The binder, a nanobody, covers a largely helical patch on a GNAT-family acetyltransferase from Actinomycetes. One helix forms the center of the patch, flanked by the loop leading into it and the end of another helix.

Target sequence: MIHRVSAAEPRLLTLAVRRFGGGGTGAAAFTATPGTIAFVAADGDDVQGWCWGYLLPRPDGTSMLYLHNLEVAPQHRRRGVGRGLLSAFLQAGVRAGARTMFLITGEHNTAARRLYESMGAGLATQGPTVNYWFVLPATE

Starting nanobody, numbered sequentially rather than by an antibody scheme: QVQLQESGGGLVQAGGSLRLSCAASGSISDFFLAGWYRQAPGKQREFVAISLDEVTLYAGSVKGRFTISRDNAKNTVYLQMNSLEPEDTAVYYCNVDDDDDEYWGQGTQVTVSA

Co-folded model of the target and the binder:
């Protein structure tokens, strides 16, 4: 079953962070932050997959949706869990006023690329891009 | 166990129309997604259209010409295909998904002659 996680009920997101993210205590703070969106696929406490991301307002008054992560446990990958999570995330974004969604996945991640393309995603219209990262210092 | 049966394929001249039907053995209101995909000879299966509760998405090559719809009373998913082109020639597959599983039909051939 696909569950939308909220600040009132962050428990499934905490279980998903443990299952996929190695642990941590940030689930409640994440769900309380405006613009965050998360879904967990679970059967009771058996977490099967998750996705999370953001509604991003732009200075021109429009919004776009960013899917930061979508993961499905290996034993559940051929059961529509990924398509269910992505469908729920897309619909939440449309309901919130987003007109576009973007995501980034590994070039060689064949399974993820198949999922996204099977639901109508295309490559960026401006052409190939690269992703750069800064590692920022801690503040004191 | 959900079974899907496509129908409505056939031979049509360019510019013509066809309506594909996909009859489900269970209630289609139980599925969050209904979709159509196609596979031309020698090519990979490609996305054509999906219908979610609040969103409908189309491949760029068919937008404006094809319309997906559902009829819950008949447990049937439709694809209305207008202004058909030879490049639309393919086997068309119906798909429905629930939270746990995805289901596929056996396919129906559409052939568009010049």
């Amino acid at each position: 079953m696909i569950h939308r996680v909220s600040a009132a009920e962050p428990r499934l997101l905490t279980l998903a962070v443990r299952r996929f993210g190695g642990g941590g205590t940030g689930a409640a703070a994440f769900t309380a932050t405006p613009g965050t969106i998360a879904f967990v696929a679970a059967d009771g406490d058996d977490v099967q997959g998750w996705c999370w991301g953001y509604l991003l307002p732009r200075p021109d008054g429009t919004s776009m949706l960013y899917l930061h992560n979508l993961e499905v446990a290996p034993q559940h990958r051929r059961r529509g869990v990924g398509r269910g999570l992505l469908s729920a995330f897309l619909q939440a974004g449309v309901r919130a006023g987003a007109r576009t969604m973007f995501l980034i996945t590994g070039e060689h991640n064949t399974a993820a690329r198949r999922l996204y393309e099977s639901m109508g995603a295309g490559l960026a219209t401006q052409g190939p891009t690269v992703n750069y990262w800064f590692v920022l210092p801690a503040t004191e | 166990q959900v079974q899907l049966q496509e129908s409505g394929g056939g031979l049509v001249q360019a510019g013509g129309s066809l309506r594909l039907s996909c009859a489900a053995s269970g209630s289609i209101s139980d599925f969050f997604l209904a979709g159509w995909y196609r596979q031309a000879p020698g090519k990979q299966r490609e996305f054509v259209a999906i219908s979610l509760d609040e969103v409908t998405l189309y491949a760029g090559s068919v937008k404006g010409r094809f319309t997906i719809s559902r009829d819950n009373a008949k447990n049937t998913v439709y694809l209305q295909m207008n202004s058909l082109e030879p490049e639309d020639t393919a086997v068309y597959y119906c798909n429905v998904d629930d939270d746990d599983d995805e289901y596929w039909g056996q396919g129906t051939q559409v052939t568009v002659s010049a």

The target's central helix runs from Arg83 to Arg95. The binder meets Arg83 with CDR1, CDR3 and framework Tyr37, lays CDR2 along Ser87 to Arg95, and sets Tyr37, Phe47 and Ile50 against the neighboring Ser118 to Gly120.

All structures and binding changes here come from a model's assessment of each interface, not from experiment. Each candidate mutates the reference, the best design up to that point.

## Candidate 1: position 54

Glu54→Arg in CDR2 is predicted to diminish binding sharply. The glutamate forms a salt bridge with the target's Arg95, and its backbone hydrogen-bonds to Gln91. The variant cannot be placed reliably, plausibly because two positive charges now face each other. The reference stands.

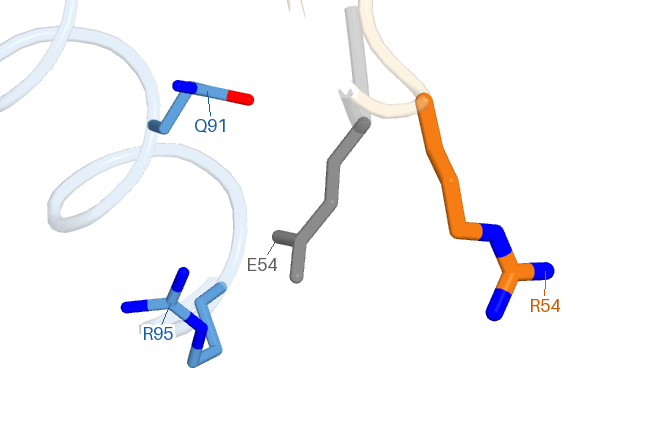
Glu54→Arg laid onto the earlier pose near Gln91 and Arg95, with the old side chain gray, the new one orange and target residues blue. Only one of the repeated predictions is pictured each time, with dashes for its possible hydrogen bonds; the text counts only contacts that most of the models share.

## Candidate 2: position 99

Asp99→Tyr in CDR3 gives a better predicted binder. The aspartate only grazes the target's Arg79 to Val81, whereas tyrosine rests against Ile2 and Gly84. Glycine leaves the helix surface open, which probably suits a flat ring. This becomes the reference.

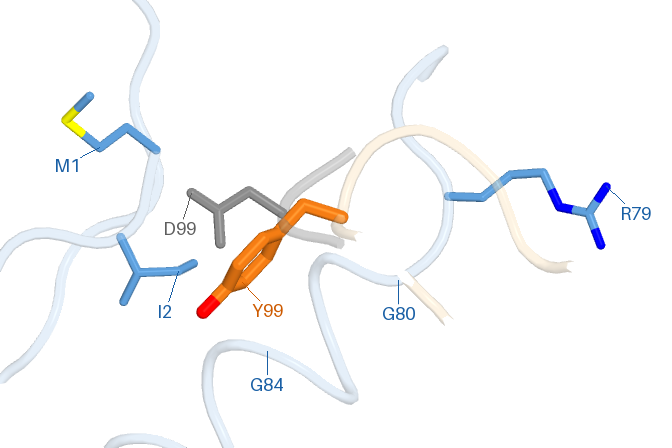
Asp99→Tyr with target Met1, Ile2, Arg79, Gly80 and Gly84.

## Candidate 3: position 53

The calculation disfavors Asp53→Tyr in CDR2. The aspartate's backbone hydrogen bond to the target's Gln91 disappears, and tyrosine makes only glancing contact there. The ring may disturb the loop while offering little in return, and it is not kept.

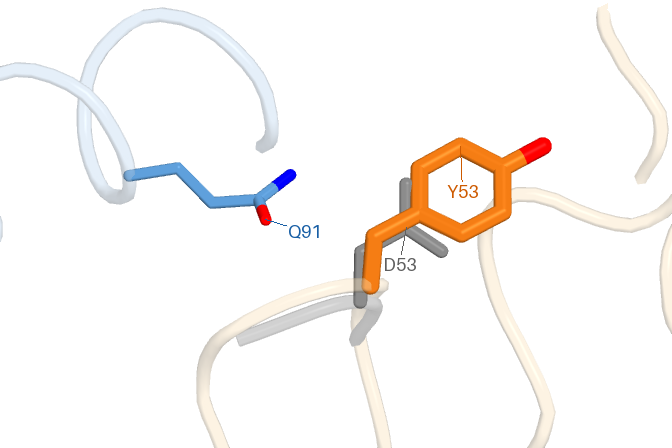
Asp53→Tyr beside target Gln91.

## Candidate 4: positions 52 and 54

Together, Leu52→Ser and Glu54→Trp are predicted to be damaging. Serine trades leucine's packing against the target's Ser87 and Gln91 for a hydrogen bond to Ser87. Tryptophan gives up Arg95 and lies against Ile2, Ser87, Ala88 and Gln91. The binder's Asp53 also loses its bond to Gln91, and Val55 leaves Val94. CDR2 appears to be reseated, but neither mutation can be blamed alone, and both are dropped.

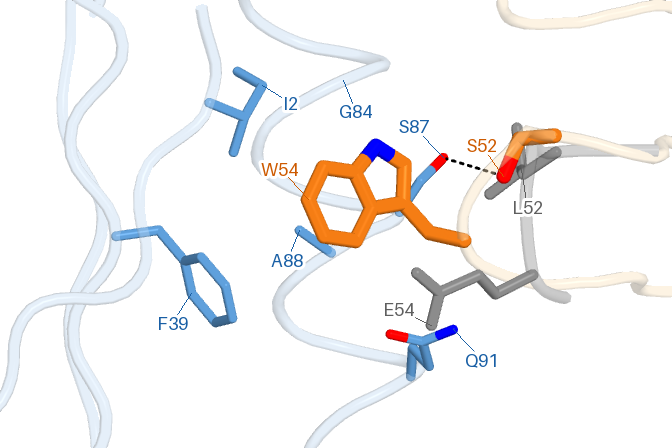
Leu52→Ser and Glu54→Trp, with the old binder laid onto the new pose, near target Ile2, Ser87, Ala88 and Gln91.

## Candidate 5: position 52

Leu52→Phe is predicted to be tolerated, with no clear gain. The ring keeps contact with the target's Ser87 and exchanges Gln91 for Leu90. The binder's Asp53 and Glu54 still hydrogen-bond to Gln91, though no longer through their backbones. One hydrophobic side chain seems to stand in for another, and the reference retains leucine.

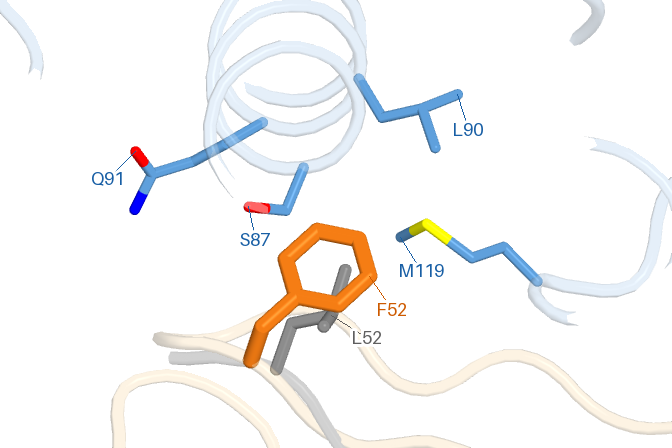
Leu52→Phe among target Ser87, Leu90, Gln91 and Met119.

## Candidate 6: position 52

With Leu52→Gln, the nanobody is a much poorer predicted binder. Leucine nestles against the target's Ser87 and Gln91, but the variant yields no trustworthy pose. A polar amide is probably costly to bury where leucine and phenylalanine both fit. Leucine stays.

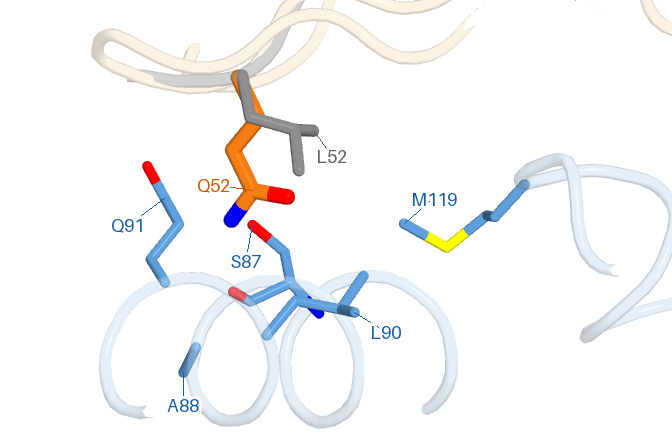
Leu52→Gln laid onto the earlier pose near target Ser87, Leu90, Gln91 and Met119.

## Candidate 7: position 33

Leu33→Thr in CDR1 is predicted to diminish binding. Leucine leans on the target's Arg83, while the shorter threonine merely brushes Arg83 and Ser87. Arginine has a long hydrocarbon stem, which threonine likely covers less well. The mutation is discarded.

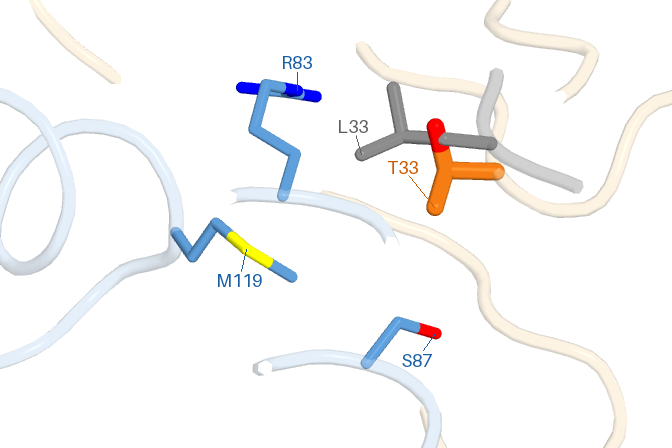
Leu33→Thr near target Arg83, Ser87 and Met119.

## Candidate 8: position 50

Ile50→Trp in CDR2 is strongly disfavored by the calculation. Isoleucine sits against the target's Met119, and with tryptophan the model finds no dependable arrangement. Both are hydrophobic, so excess bulk is the likelier problem. The reference is unchanged.

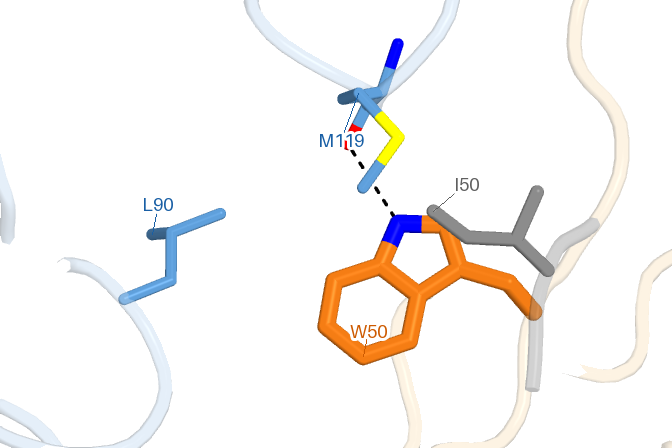
Ile50→Trp beside target Leu90 and Met119.

## Candidate 9: positions 53 and 99

Combining Asp53→Gln with Tyr99→Ala makes a poorer predicted binder. Glutamine preserves the backbone bond to the target's Gln91, but alanine gives up Ile2 and Gly84 and scarcely reaches Gly80 and Val81. The binder's Leu33 gains contact with Met119. Losing the ring is a plausible cause, though the pair does not isolate it. Neither is kept.

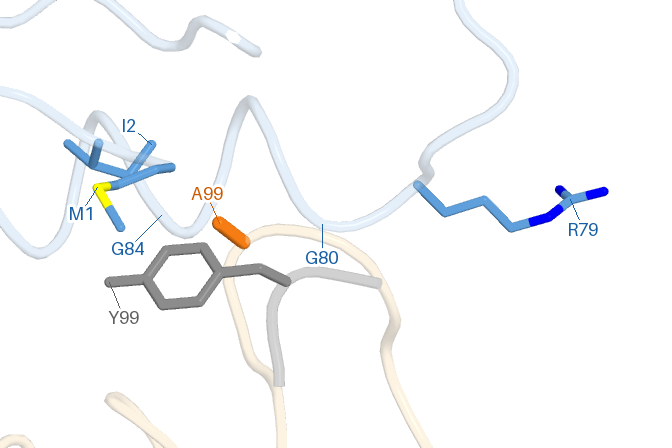
Tyr99→Ala near target Met1, Ile2, Arg79, Gly80 and Gly84.

## Candidate 10: position 99

Tyr99→Phe leaves predicted binding about the same. The ring still touches the target's Ile2, and now meets Met1, Ala41 and Val81 instead of Gly84. This suggests that the ring matters more than its hydroxyl. Tyrosine remains in the reference.

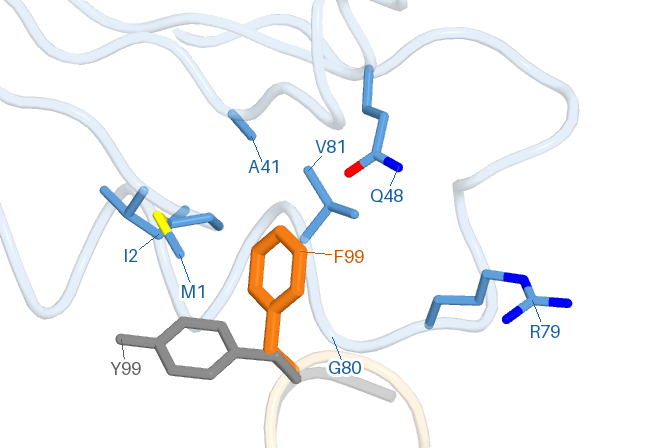
Tyr99→Phe with target Met1, Ile2, Ala41 and Val81.

## Candidate 11: position 99

Tyr99→Gln is predicted to be very damaging. Glutamine leaves the target's Gly84 but touches Met1 and Ile2 and hydrogen-bonds to their backbone, while the binder's Asp101 gains a backbone bond with Arg79. These contacts do not explain so large a loss, although new hydrogen bonds often gain little when they merely replace bonds to water. The reference holds.

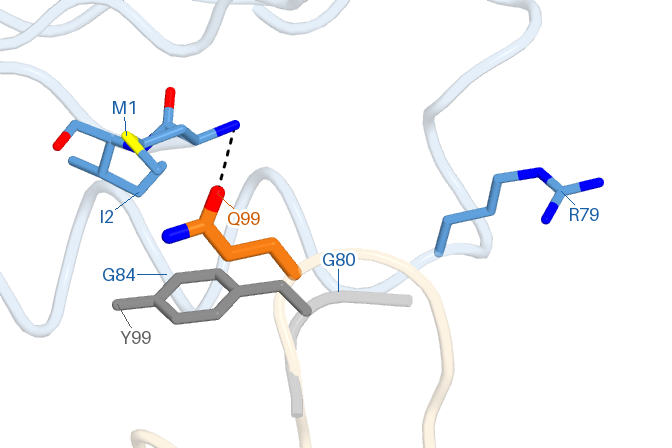
Tyr99→Gln near target Met1, Ile2, Arg79 and Gly84.

## Candidate 12: position 33

Leu33→Phe is predicted to boost binding. Leucine contacts only the target's Arg83, whereas phenylalanine spans Arg83 and Met119. The binder's Asp97 also settles against Arg83, while Tyr37 loses its hydrogen bond to it. An aromatic face generally suits both arginine and methionine, which may account for the gain. Phe33 joins Tyr99 in the new reference.

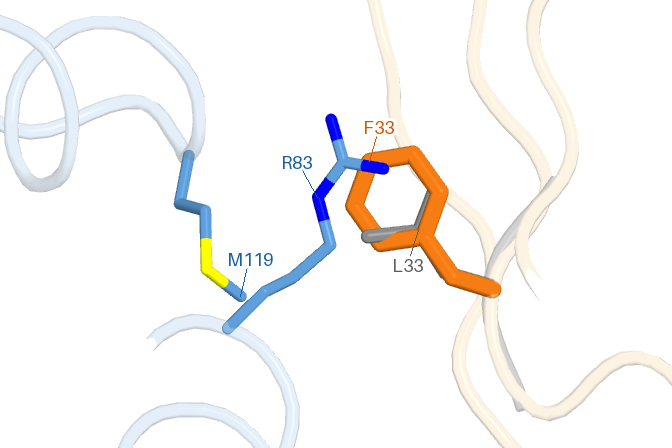
Leu33→Phe with target Arg83 and Met119.

## Candidate 13: positions 33 and 53

The pair Phe33→Ile and Asp53→Val is disfavored by the calculation. Isoleucine still touches the target's Arg83 and Met119, and valine keeps the backbone bond to Gln91. The binder's Asp97 loses its packing against Arg83, but Tyr37 regains its bond there and Asp100 forms a salt bridge with Arg79. The contacts offer no clear explanation, and either mutation could be responsible. Both are dropped.

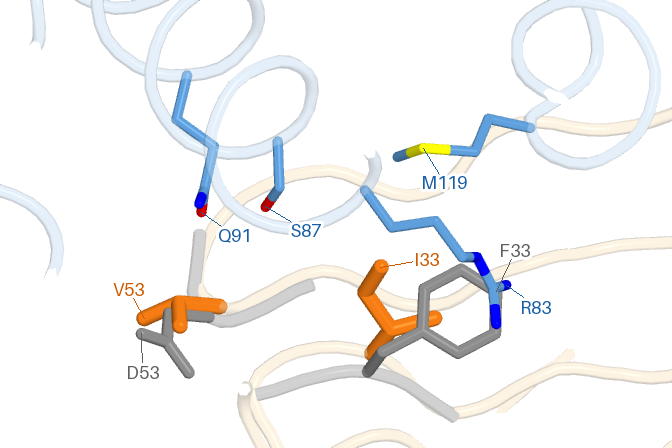
Phe33→Ile and Asp53→Val with target Arg83, Ser87, Gln91 and Met119.

## Candidate 14: positions 52 and 99

Leu52→Tyr with Tyr99→Asp produces a far poorer predicted binder. In the reference, Leu52 touches the target's Ser87, Gln91 and Met119, and Tyr99 touches Ile2. The variant has no credible pose. Reverting position 99 undoes an earlier gain, and a hydroxyl at 52 may be hard to bury, but their shares cannot be separated. Neither carries forward.

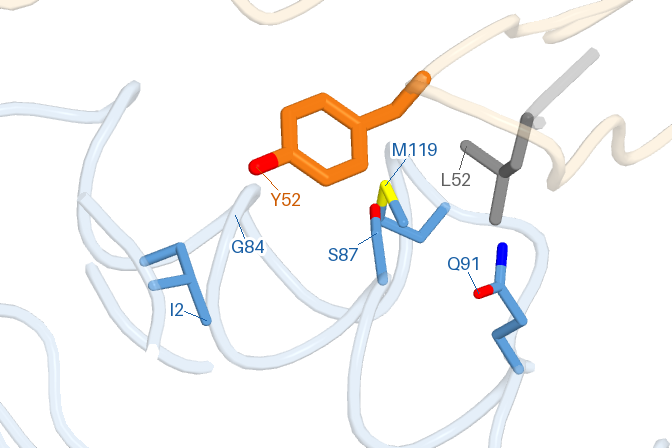
Leu52→Tyr near target Ser87, Gln91 and Met119.

## Candidate 15: position 97

Asp97→Tyr in CDR3 is predicted to diminish binding greatly. The salt bridge to the target's Arg83 is lost, and tyrosine lies against Ile2, Gly80 and Gly84 instead. The pose shifts, taking the binder's Phe32 off Arg83 and both Phe33 and Leu52 off Met119. Despite a few new contacts elsewhere, the charge pair appears important for holding the binder in place. Asp97 stays.

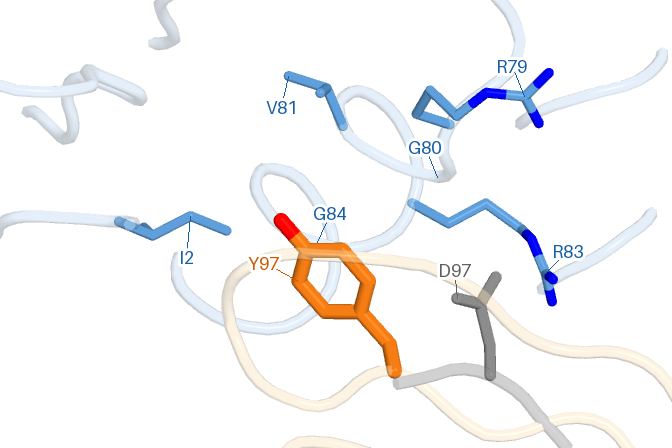
Asp97→Tyr with target Ile2, Gly80, Arg83 and Gly84.

## Candidate 16: positions 32 and 54

Phe32→Tyr in CDR1, together with Glu54→Val, is predicted to be advantageous. Tyrosine keeps phenylalanine's contacts with the target's Arg83, Gly84 and Ser87. Valine loses the salt bridge to Arg95 but retains the backbone bond to Gln91 and fits against Gln91, Val94 and Arg95. The binder's Asp53 takes over the salt bridge, and Val55 gains Leu90, while Leu52 leaves Met119. Closer CDR2 packing may help, but neither mutation is tested alone. Both enter the reference.

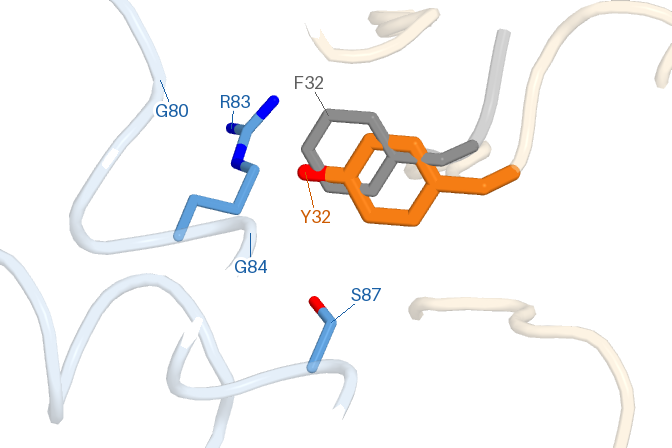
Phe32→Tyr with target Gly80, Arg83, Gly84 and Ser87.

## What the target asks of a binder

Candidate 16 is the best design overall and a far better predicted binder than the start. It carries Phe32→Tyr, Leu33→Phe, Glu54→Val and Asp99→Tyr, and its interface is modelled with confidence.

Final sequence: QVQLQESGGGLVQAGGSLRLSCAASGSISDFYFAGWYRQAPGKQREFVAISLDVVTLYAGSVKGRFTISRDNAKNTVYLQMNSLEPEDTAVYYCNVDDYDDEYWGQGTQVTVSA

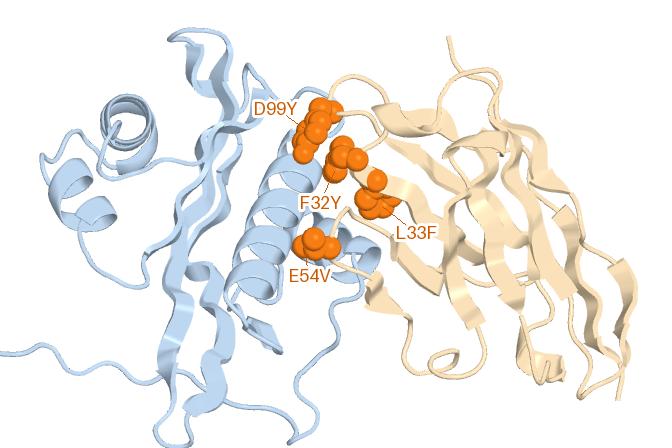
The final complex, target pale blue and binder pale orange, with side chains that differ from the start as orange spheres.

The predictions favor surrounding the target's Arg83 with both charge and rings. The binder's Asp97 supplies a salt bridge, joined in the final design by Glu102 and a hydrogen bond from Asn95, while aromatic residues at 32 and 33 lie against the arginine. Another ring at 99, tyrosine or phenylalanine, covers the target's Ile2.

Along the rest of the helix, the calculation favors a hydrophobic CDR2, with leucine or phenylalanine at 52 and valines at 54 and 55. Backbone bonds hold the target's Gln91, and an acid at 53 or 54 pairs with Arg95. The binder's Ile50 and the unmutated framework residues Tyr37 and Phe47 cover the target's Ser118 to Gly120.

The predictions argue against a positive charge facing Arg95, losing the acid at 97, glutamine at 52 or 99, a short polar residue at 33, and bulky rings at 50 or 53.